Client: The target is a thioesterase domain-containing protein from Aspergillaceae.

Target sequence: MAPKSNPSALDASSYRHPDRNGPYEPLRKATIRAMLEQGIEYNTLSENALSWADDQDPFGHVMAPAYVHYAGNCFVRLLESFQDRLKDKYSDLMSGRGIGPMTNQSTIKIKRVVKYPDLIIAGARISDVRSDRIHVVYSIWSVNQNAQVAEVHTWVVFFDHKQKRTANLIEEGSVYQSLHASLTERAAESSRTLKAWQEKQAQKADAKKANL

Starting minibinder: MKKEKIFYDSKGNPVTVIVEKDDDGSLDVTFIGDDGFYLFLEEYDLPVDPNSDPDEILDKKFN

Co-folded model of the target and the binder:
């Protein structure tokens, strides 16, 4: 499968390393592989060079709004993935006319400090689907650290802005019912991938104990 | 060590904020609003250090 076009890290900053094919490329690829193996959806990936101009912390300290920004980029890509299913309703989703998303709960799990310069890769998986909302998990990785640095868990409510109430996708017509079914399938795929990865990690830990 | 307070955003909407240290070592900050309410997390000064004290975060950032 051909990867998505990567944004150029050089577009945003004069402080980046001039050789994009240098020592970061193997780590970047390894990071993406690790994320996909844990159930992150490839089409939600977003790559962000830490930039003093964009992240408002030129000394490498990632500000809290930066974490929200990285998750937001993945969220936009997630919403864009609904376009084929929603057809004419897609503009309603993206404009807040009719049924659209409202993030009403977020948990930000902060795991490691991130410092400039770095390459940040974020991606999303759907972890739960209900009739009127979905739970989305964003995984945020530092390429320099080769590690997950943050995780964002959100509840996204489908809200009917015309009727001022939550929308039950199953009952809102065939277009929204199709979206609900698609989201359910995607969540199940991500869950299976993640569980398989977790089982492999548990087997590795058990094998290591047995060799002691 | 879970700490919880209700705060108000710049528009006056109530937001429940929960700070806790998870068993995996992460610092977890949870924001809960109503269903018809969109959380603008950019309005909150979030910790960037997982070793931050939950009590200090809530006392300093959300009074």

Consultant: All structures and binding changes here are computational predictions, unconfirmed by measurement.

Client: What do Asp22Asn and Leu39Phe do to the starting binder?

Consultant: Predicted binding is weaker. Asn22, on the binder's second strand, lacks the charge for Asp22's salt bridge to target Lys109. In the binder's helix, Leu39 hydrogen-bonds through its backbone to target Thr103 and lies against Asn104 and Gln105, whereas the bulkier Phe39 only grazes that strand. Either loss could matter, and the starting design remains the reference.

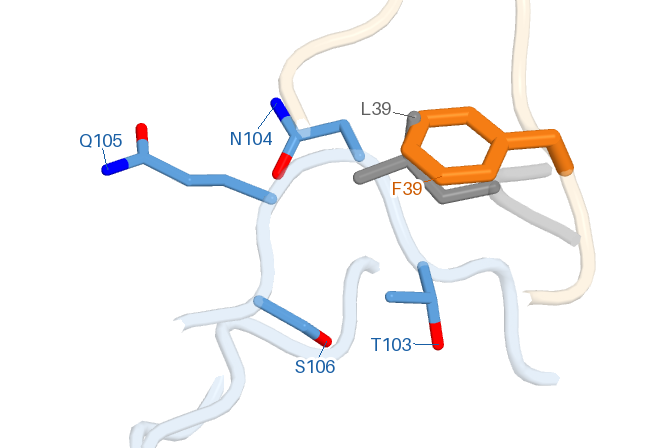
Leu39Phe beside target Thr103 to Ser106, with the old side chain gray, the new one orange and target residues blue. Throughout, dashed lines are the polar contacts of just the one model drawn; the description keeps to bonds found in a majority of the models.

Client: How about Val29Asn with Leu39Tyr?

Consultant: This variant is predicted to bind far more weakly, and it has no reliable pose from which to read contacts. In the reference, Val29 on the binder's third strand pairs its backbone with target Ile108. Asparagine suits strands less well than valine, and tyrosine may crowd position 39, but both explanations are tentative.

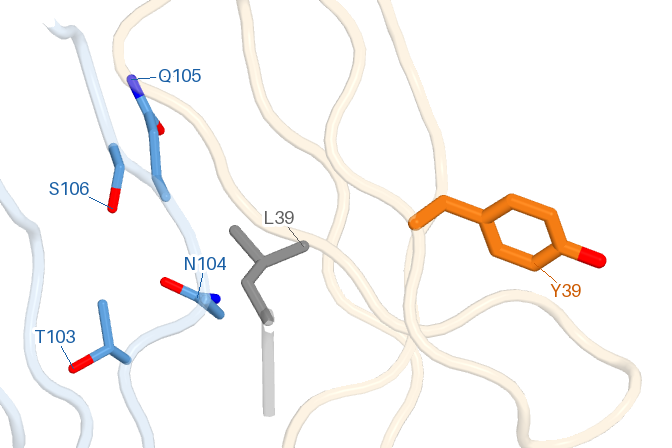
Leu39Tyr, laid onto the earlier design's pose, near target Thr103 to Ser106.

Client: And Leu39Asp with Val48Ile?

Consultant: Predicted binding is about the same, so the reference stays. Asp39 makes no lasting contact with the target. Meanwhile, binder loop residue 48 trades target Met63 for Ala64, Tyr67 and Ile110, a hydrophobic patch suited to isoleucine. A gain there may offset the loss at 39.

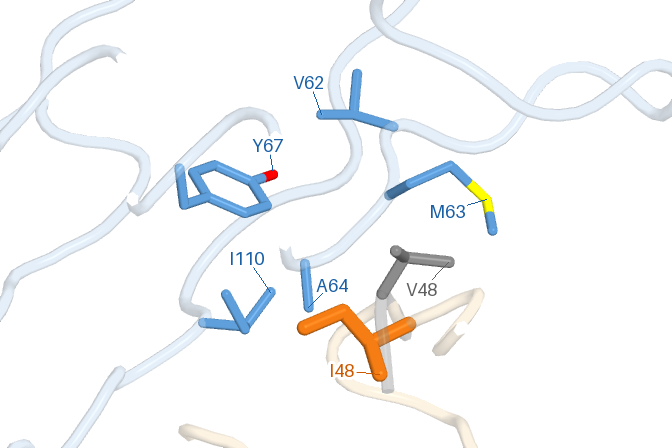
Val48Ile among target Val62, Met63, Ala64, Tyr67 and Ile110.

Client: What about Leu27Met and Phe31Leu, both on the third strand?

Consultant: They are expected to reduce affinity. Both positions keep their backbone hydrogen bonds, to target Ile110 and Ser106 respectively, though binder Asp24 and Asp35 lose salt bridges to target Lys111 and Arg133. The new side chains may support the strand less well, but the contacts single out neither.

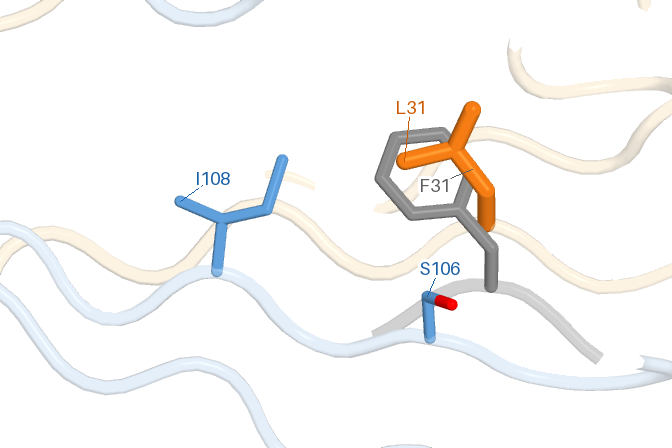
Phe31Leu next to target Ser106 and Ile108.

Client: How do Gly33Tyr and Leu41His fare?

Consultant: The pair scores below the reference in predicted binding. Tyr33, just past the binder's third strand, retains glycine's backbone bond to target Asn104. In the helix, Leu41 touches target Val68 and Ser106, while His41 reaches only Val68. A polar ring may fill that partly hydrophobic space poorly.

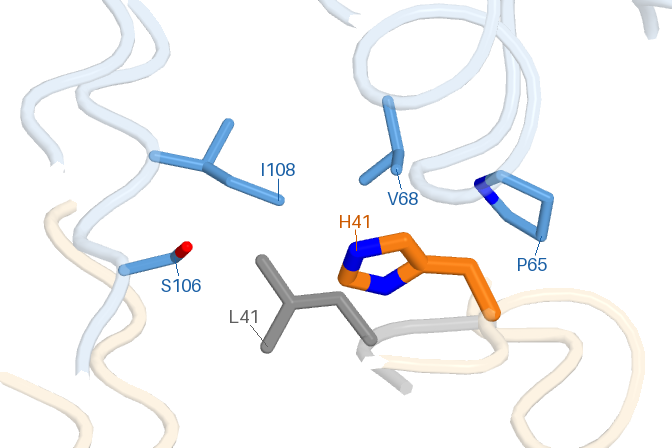
Leu41His near target Pro65, Val68, Ser106 and Ile108.

Client: What follows from Thr30Leu and Ile32Asn?

Consultant: Predicted binding is weaker, and the pose shifts. Leu30 rests against target Gln105 and Thr107 but has no hydroxyl to preserve Thr30's hydrogen bond to Thr107. Asn32 largely gives up Ile32's packing on Gln105. Both original residues are beta-branched and favor strands, so replacing them may also loosen the pairing.

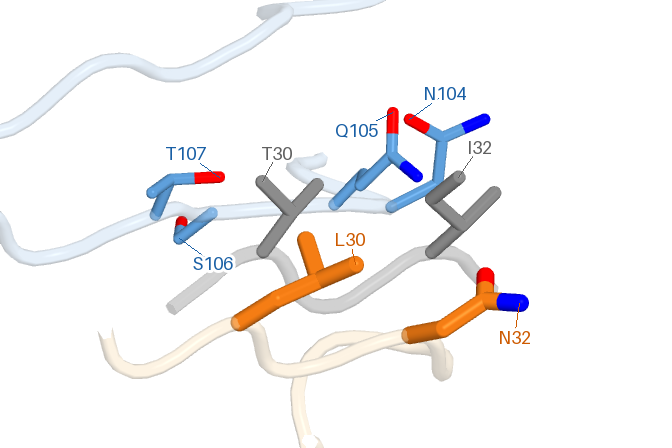
Thr30Leu and Ile32Asn opposite target Asn104 to Thr107.

Client: And Gly33Leu together with Pro50Tyr?

Consultant: Expected affinity is essentially unchanged, and neither substitution is kept. Leu33 preserves the backbone bond to target Asn104. In the binder's loop, Tyr50 extends proline's contacts with target Ile110 and Lys111 to Arg112 and Val113. Other contacts fade, including binder Leu46 against target Ala64, so covering more surface here brings no net benefit.

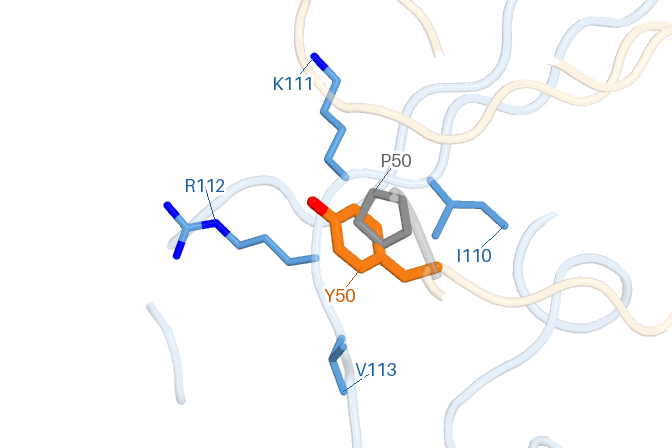
Pro50Tyr alongside target Ile110, Lys111, Arg112 and Val113.

Client: What happens with Val29Gln and Phe31Val?

Consultant: The design is predicted to bind more weakly. Backbone bonds to target Ile108 and Ser106 survive, and little else changes, so the contacts leave this largely unexplained. One polar and one smaller side chain may deplete the hydrophobic packing behind the binder's strand.

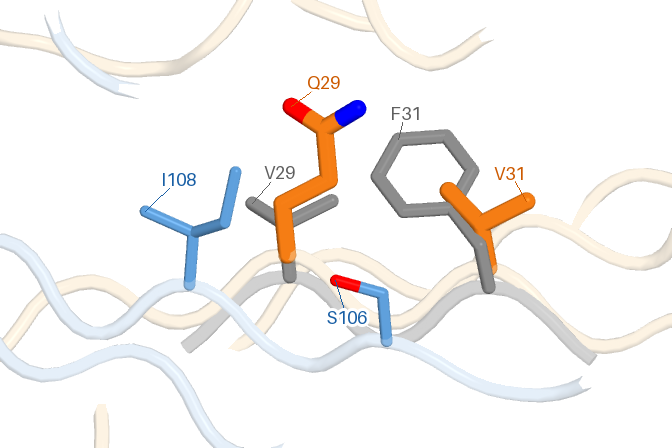
Val29Gln and Phe31Val facing target Ser106 and Ile108.

Client: How does the round with Ser26Thr and Tyr38Glu go?

Consultant: Predicted binding is stronger, and this becomes the reference. On the binder's third strand, Ser26 hydrogen-bonds to target Lys109; Thr26 instead bonds to Lys111 and packs against both lysines, plausibly helped by its extra methyl group. In the helix, Glu38 keeps tyrosine's contact with target Met102 and adds a hydrogen bond to the Thr103 backbone. The credit cannot be divided between them.

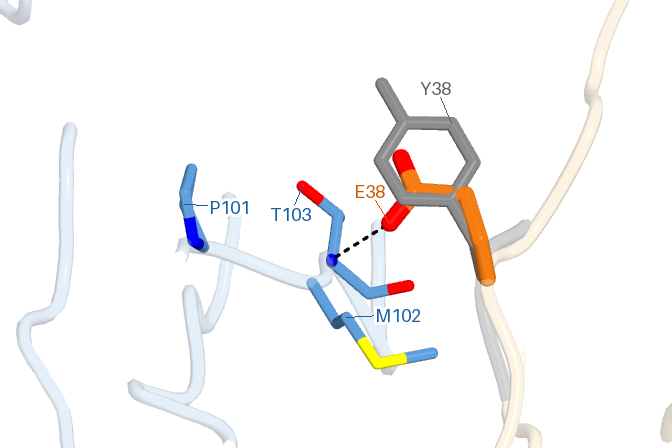
Tyr38Glu beside target Pro101, Met102 and Thr103.

Client: From there, what do Leu39Val and Asp49Arg do?

Consultant: They are expected to reduce affinity. The shorter Val39 keeps its backbone bond to target Thr103 but no longer reaches Gln105. Binder loop residue 49 leaves target Val113 to form a salt bridge with Asp57 and touch His61. That new charge pair apparently fails to cover the losses, which include binder Glu38's bond to Thr103.

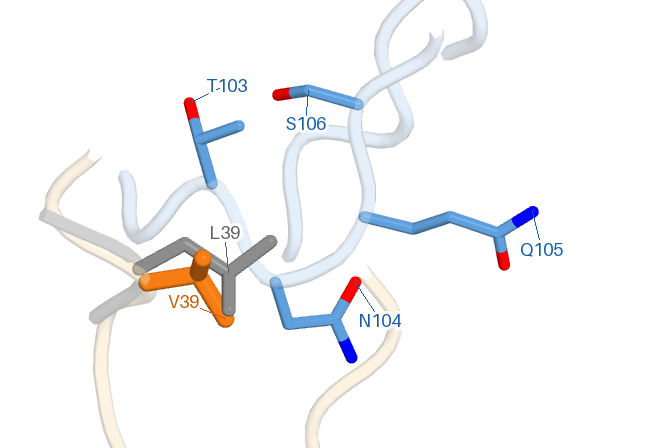
Leu39Val near target Thr103 to Ser106.

Client: What about Asp28Asn and Asp35Glu?

Consultant: Predicted binding falls below that of the reference. On the binder's strand, Asn28 offers target Lys109 a neutral hydrogen bond in place of a salt bridge. In the following loop, the longer Glu35 loses aspartate's contacts with target Asn104, Arg133 and Thr166 and merely brushes Thr103. Binder Glu38 also loses its hold, so these conservative substitutions may unsettle their surroundings.

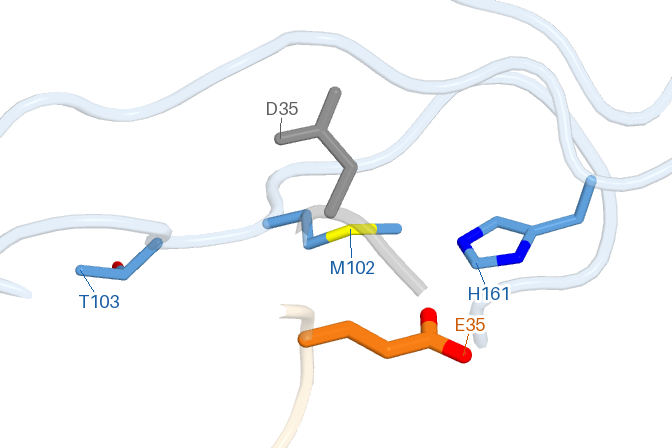
Asp35Glu, with the old binder laid onto the new pose, near target Met102, Thr103 and His161.

Client: And Phe37Met with Leu46Phe?

Consultant: This design is predicted to bind more tightly and takes over as the reference. Helix residue 37 hardly meets the target before or after. Loop residue 46 still lies against target Ala64 and now also hydrogen-bonds to it backbone to backbone. Binder Val48 gains a similar bond to target Val62 and packs against Ile110. The phenyl ring may seat this loop better, though methionine could contribute too.

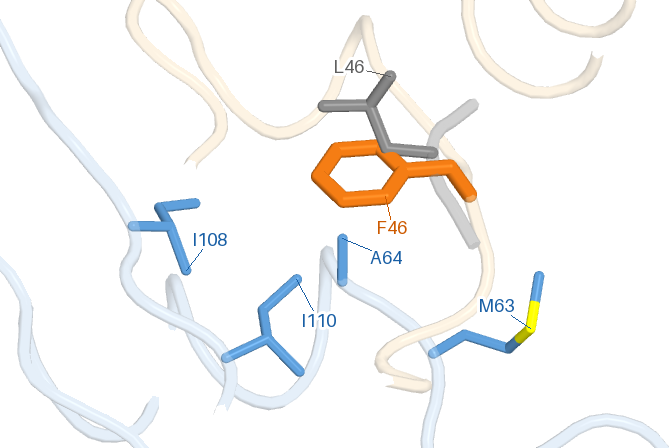
Leu46Phe among target Met63, Ala64, Ile108 and Ile110.

Client: What comes of Asp28Ser and Ile32Ala?

Consultant: Predicted affinity holds about level, so the reference stands. Ser28 loses the salt bridge to target Lys109 and most of the packing on it and Thr107, while Ala32 still touches Gln105. That salt bridge therefore seems dispensable here, which cautions against blaming its loss for the Asp28Asn and Asp35Glu result.

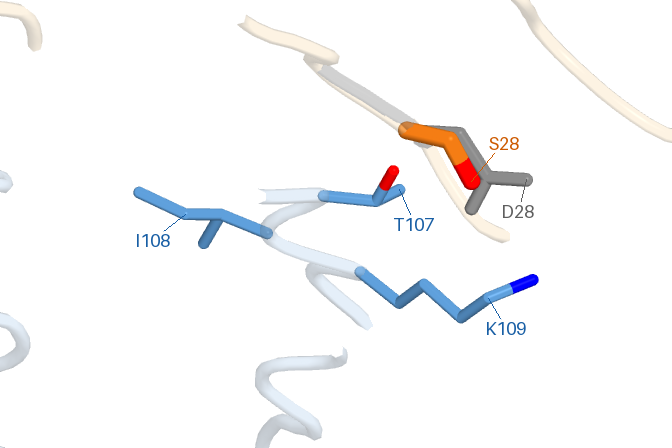
Asp28Ser opposite target Thr107, Ile108 and Lys109.

Client: How about Leu27Tyr and Gly36Asn?

Consultant: Weaker binding is predicted. Leu27 both packs against target Ile110 and pairs with its backbone, and Tyr27 does neither. Asn36, in the binder's helix, makes closer contact with target Phe159 than glycine does, but binder Phe46 and Val48 lose their backbone bonds to the target. The large ring at 27 may disturb both strand and loop.

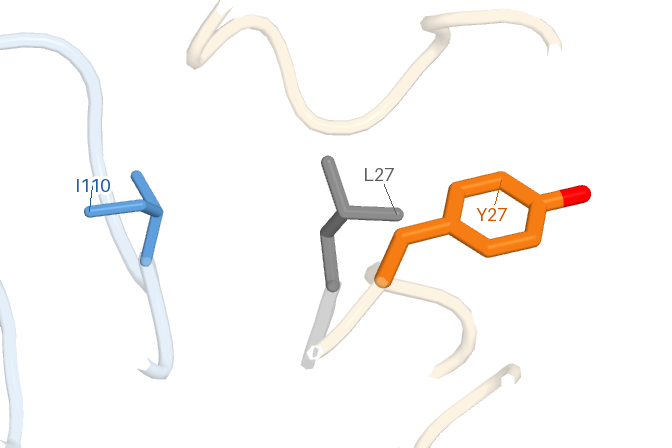
Leu27Tyr next to target Ile110.

Client: What do Gly36Ala and Pro47Ser give?

Consultant: There is no clear change in predicted binding, and the reference is retained. Ala36 loses glycine's faint contact with target Met102 and Phe159. In the binder's loop, Ser47 exchanges proline's packing on target Met63 for a hydrogen bond to His61, perhaps an even trade.

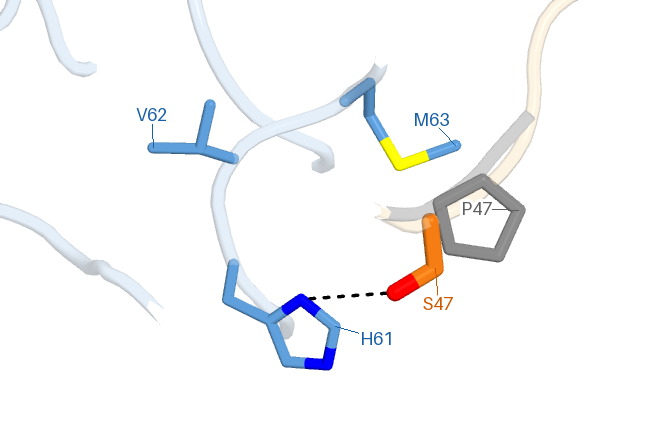
Pro47Ser beside target His61, Val62 and Met63.

Client: And Gly36Ala with Ser52Leu?

Consultant: These are expected to enhance affinity, giving a new reference. Neither Ala36 nor loop residue 52, as serine or leucine, steadily touches the target, so any effect is probably indirect. Binder Thr30 and Phe31 gain packing on target Gln105 and Ile108, and Asp35 swaps Asn104 and Arg133 for a backbone bond to Thr103. Alanine may steady the helix, but much of this rearrangement also accompanies the previous round, so it does not fully explain the gain.

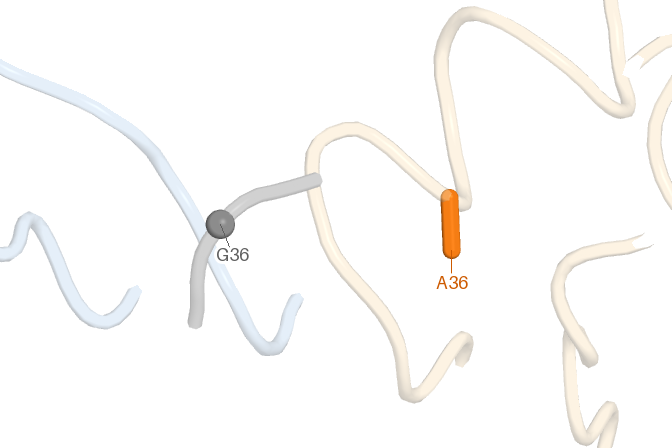
Gly36Ala, with the old binder laid onto the new pose and no target residue close enough to be drawn.

Client: What is the effect of Leu27Ile and Asp45Trp?

Consultant: Predicted binding is much weaker. Ile27 keeps the backbone bond to target Ile110 but loses leucine's packing against it. Trp45, in the binder's loop, adds target Asp57 and Pro58 to aspartate's contacts with Met63 and Pro65, while binder Pro47 comes off Met63. Altered branching or tryptophan's bulk could be responsible, though the contact changes look modest for such a drop.

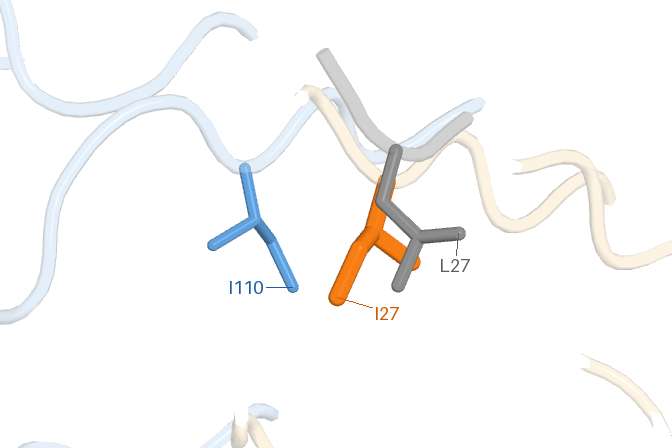
Leu27Ile next to target Ile110.

Client: And Asp34Glu with Pro50Leu?

Consultant: The variant scores far below the reference in predicted binding. Binder loop residue 34 stays against target Met102. Leu50 keeps proline's contacts with target Ile110 and Arg112 but loses Lys111, and binder residues 45 to 47 lose contacts with Pro65, Ala64 and Met63. Proline may help shape this loop, yet Tyr50 is tolerated in an earlier design, so the cause may be specific to leucine or involve Glu34.

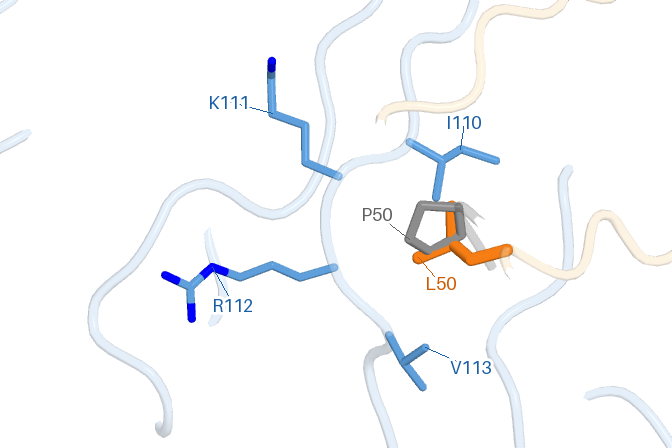
Pro50Leu alongside target Ile110, Lys111, Arg112 and Val113.

Client: Which design is best overall?

Consultant: The one carrying Ser26Thr, Gly36Ala, Phe37Met, Tyr38Glu, Leu46Phe and Ser52Leu. It is predicted to bind far more tightly than the start, with a confidently modelled interface.

Final sequence: MKKEKIFYDSKGNPVTVIVEKDDDGTLDVTFIGDDAMELFLEEYDFPVDPNLDPDEILDKKFN

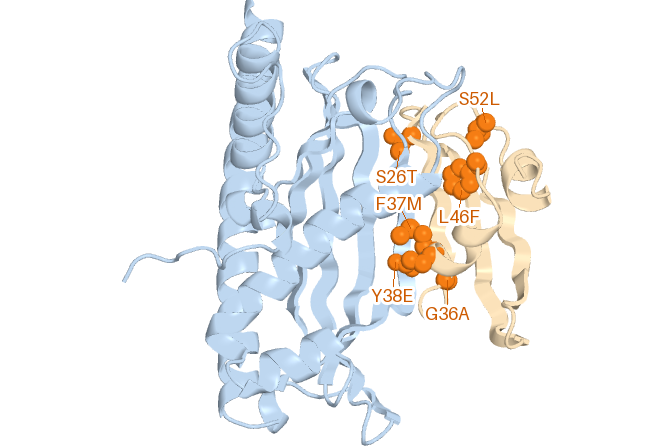
The whole final complex, with the target pale blue, the binder pale orange and side chains that differ from the start as orange spheres.

Client: So what does this target want from a binder?

Consultant: The predictions favor an extended strand pairing, with the backbones of binder residues 27, 29, 31 and 33 bonded to target Ile110, Ile108, Ser106 and Asn104. They favor leucine at 27, hydrophobic Val29 and Phe31, and threonine at 30, whose hydroxyl meets target Thr107. Thr26 and Asp28 lie against target Lys109, although the salt bridge appears optional.

Hydrophobic contacts complete the modelled interface. In the final design, binder Met37 sits against target Val68, Ser106, Ile108 and Val152, and Leu41 against Ala64 and Pro65. Binder Phe46 and Val48 bond to the backbones of target Ala64 and Val62, with Val48 also meeting Tyr67 and Ile110, while Pro50 covers target residues 110 to 112.

The predictions argue against polar residues at binder position 29, replacing Leu27 or Phe31, aromatics at 39, and the pairs containing Trp45 or Leu50. Because substitutions come in pairs, each warning is provisional. Added bulk or a new salt bridge offers little assurance, and the favored designs keep both the strand pairing and the loop seated against the target.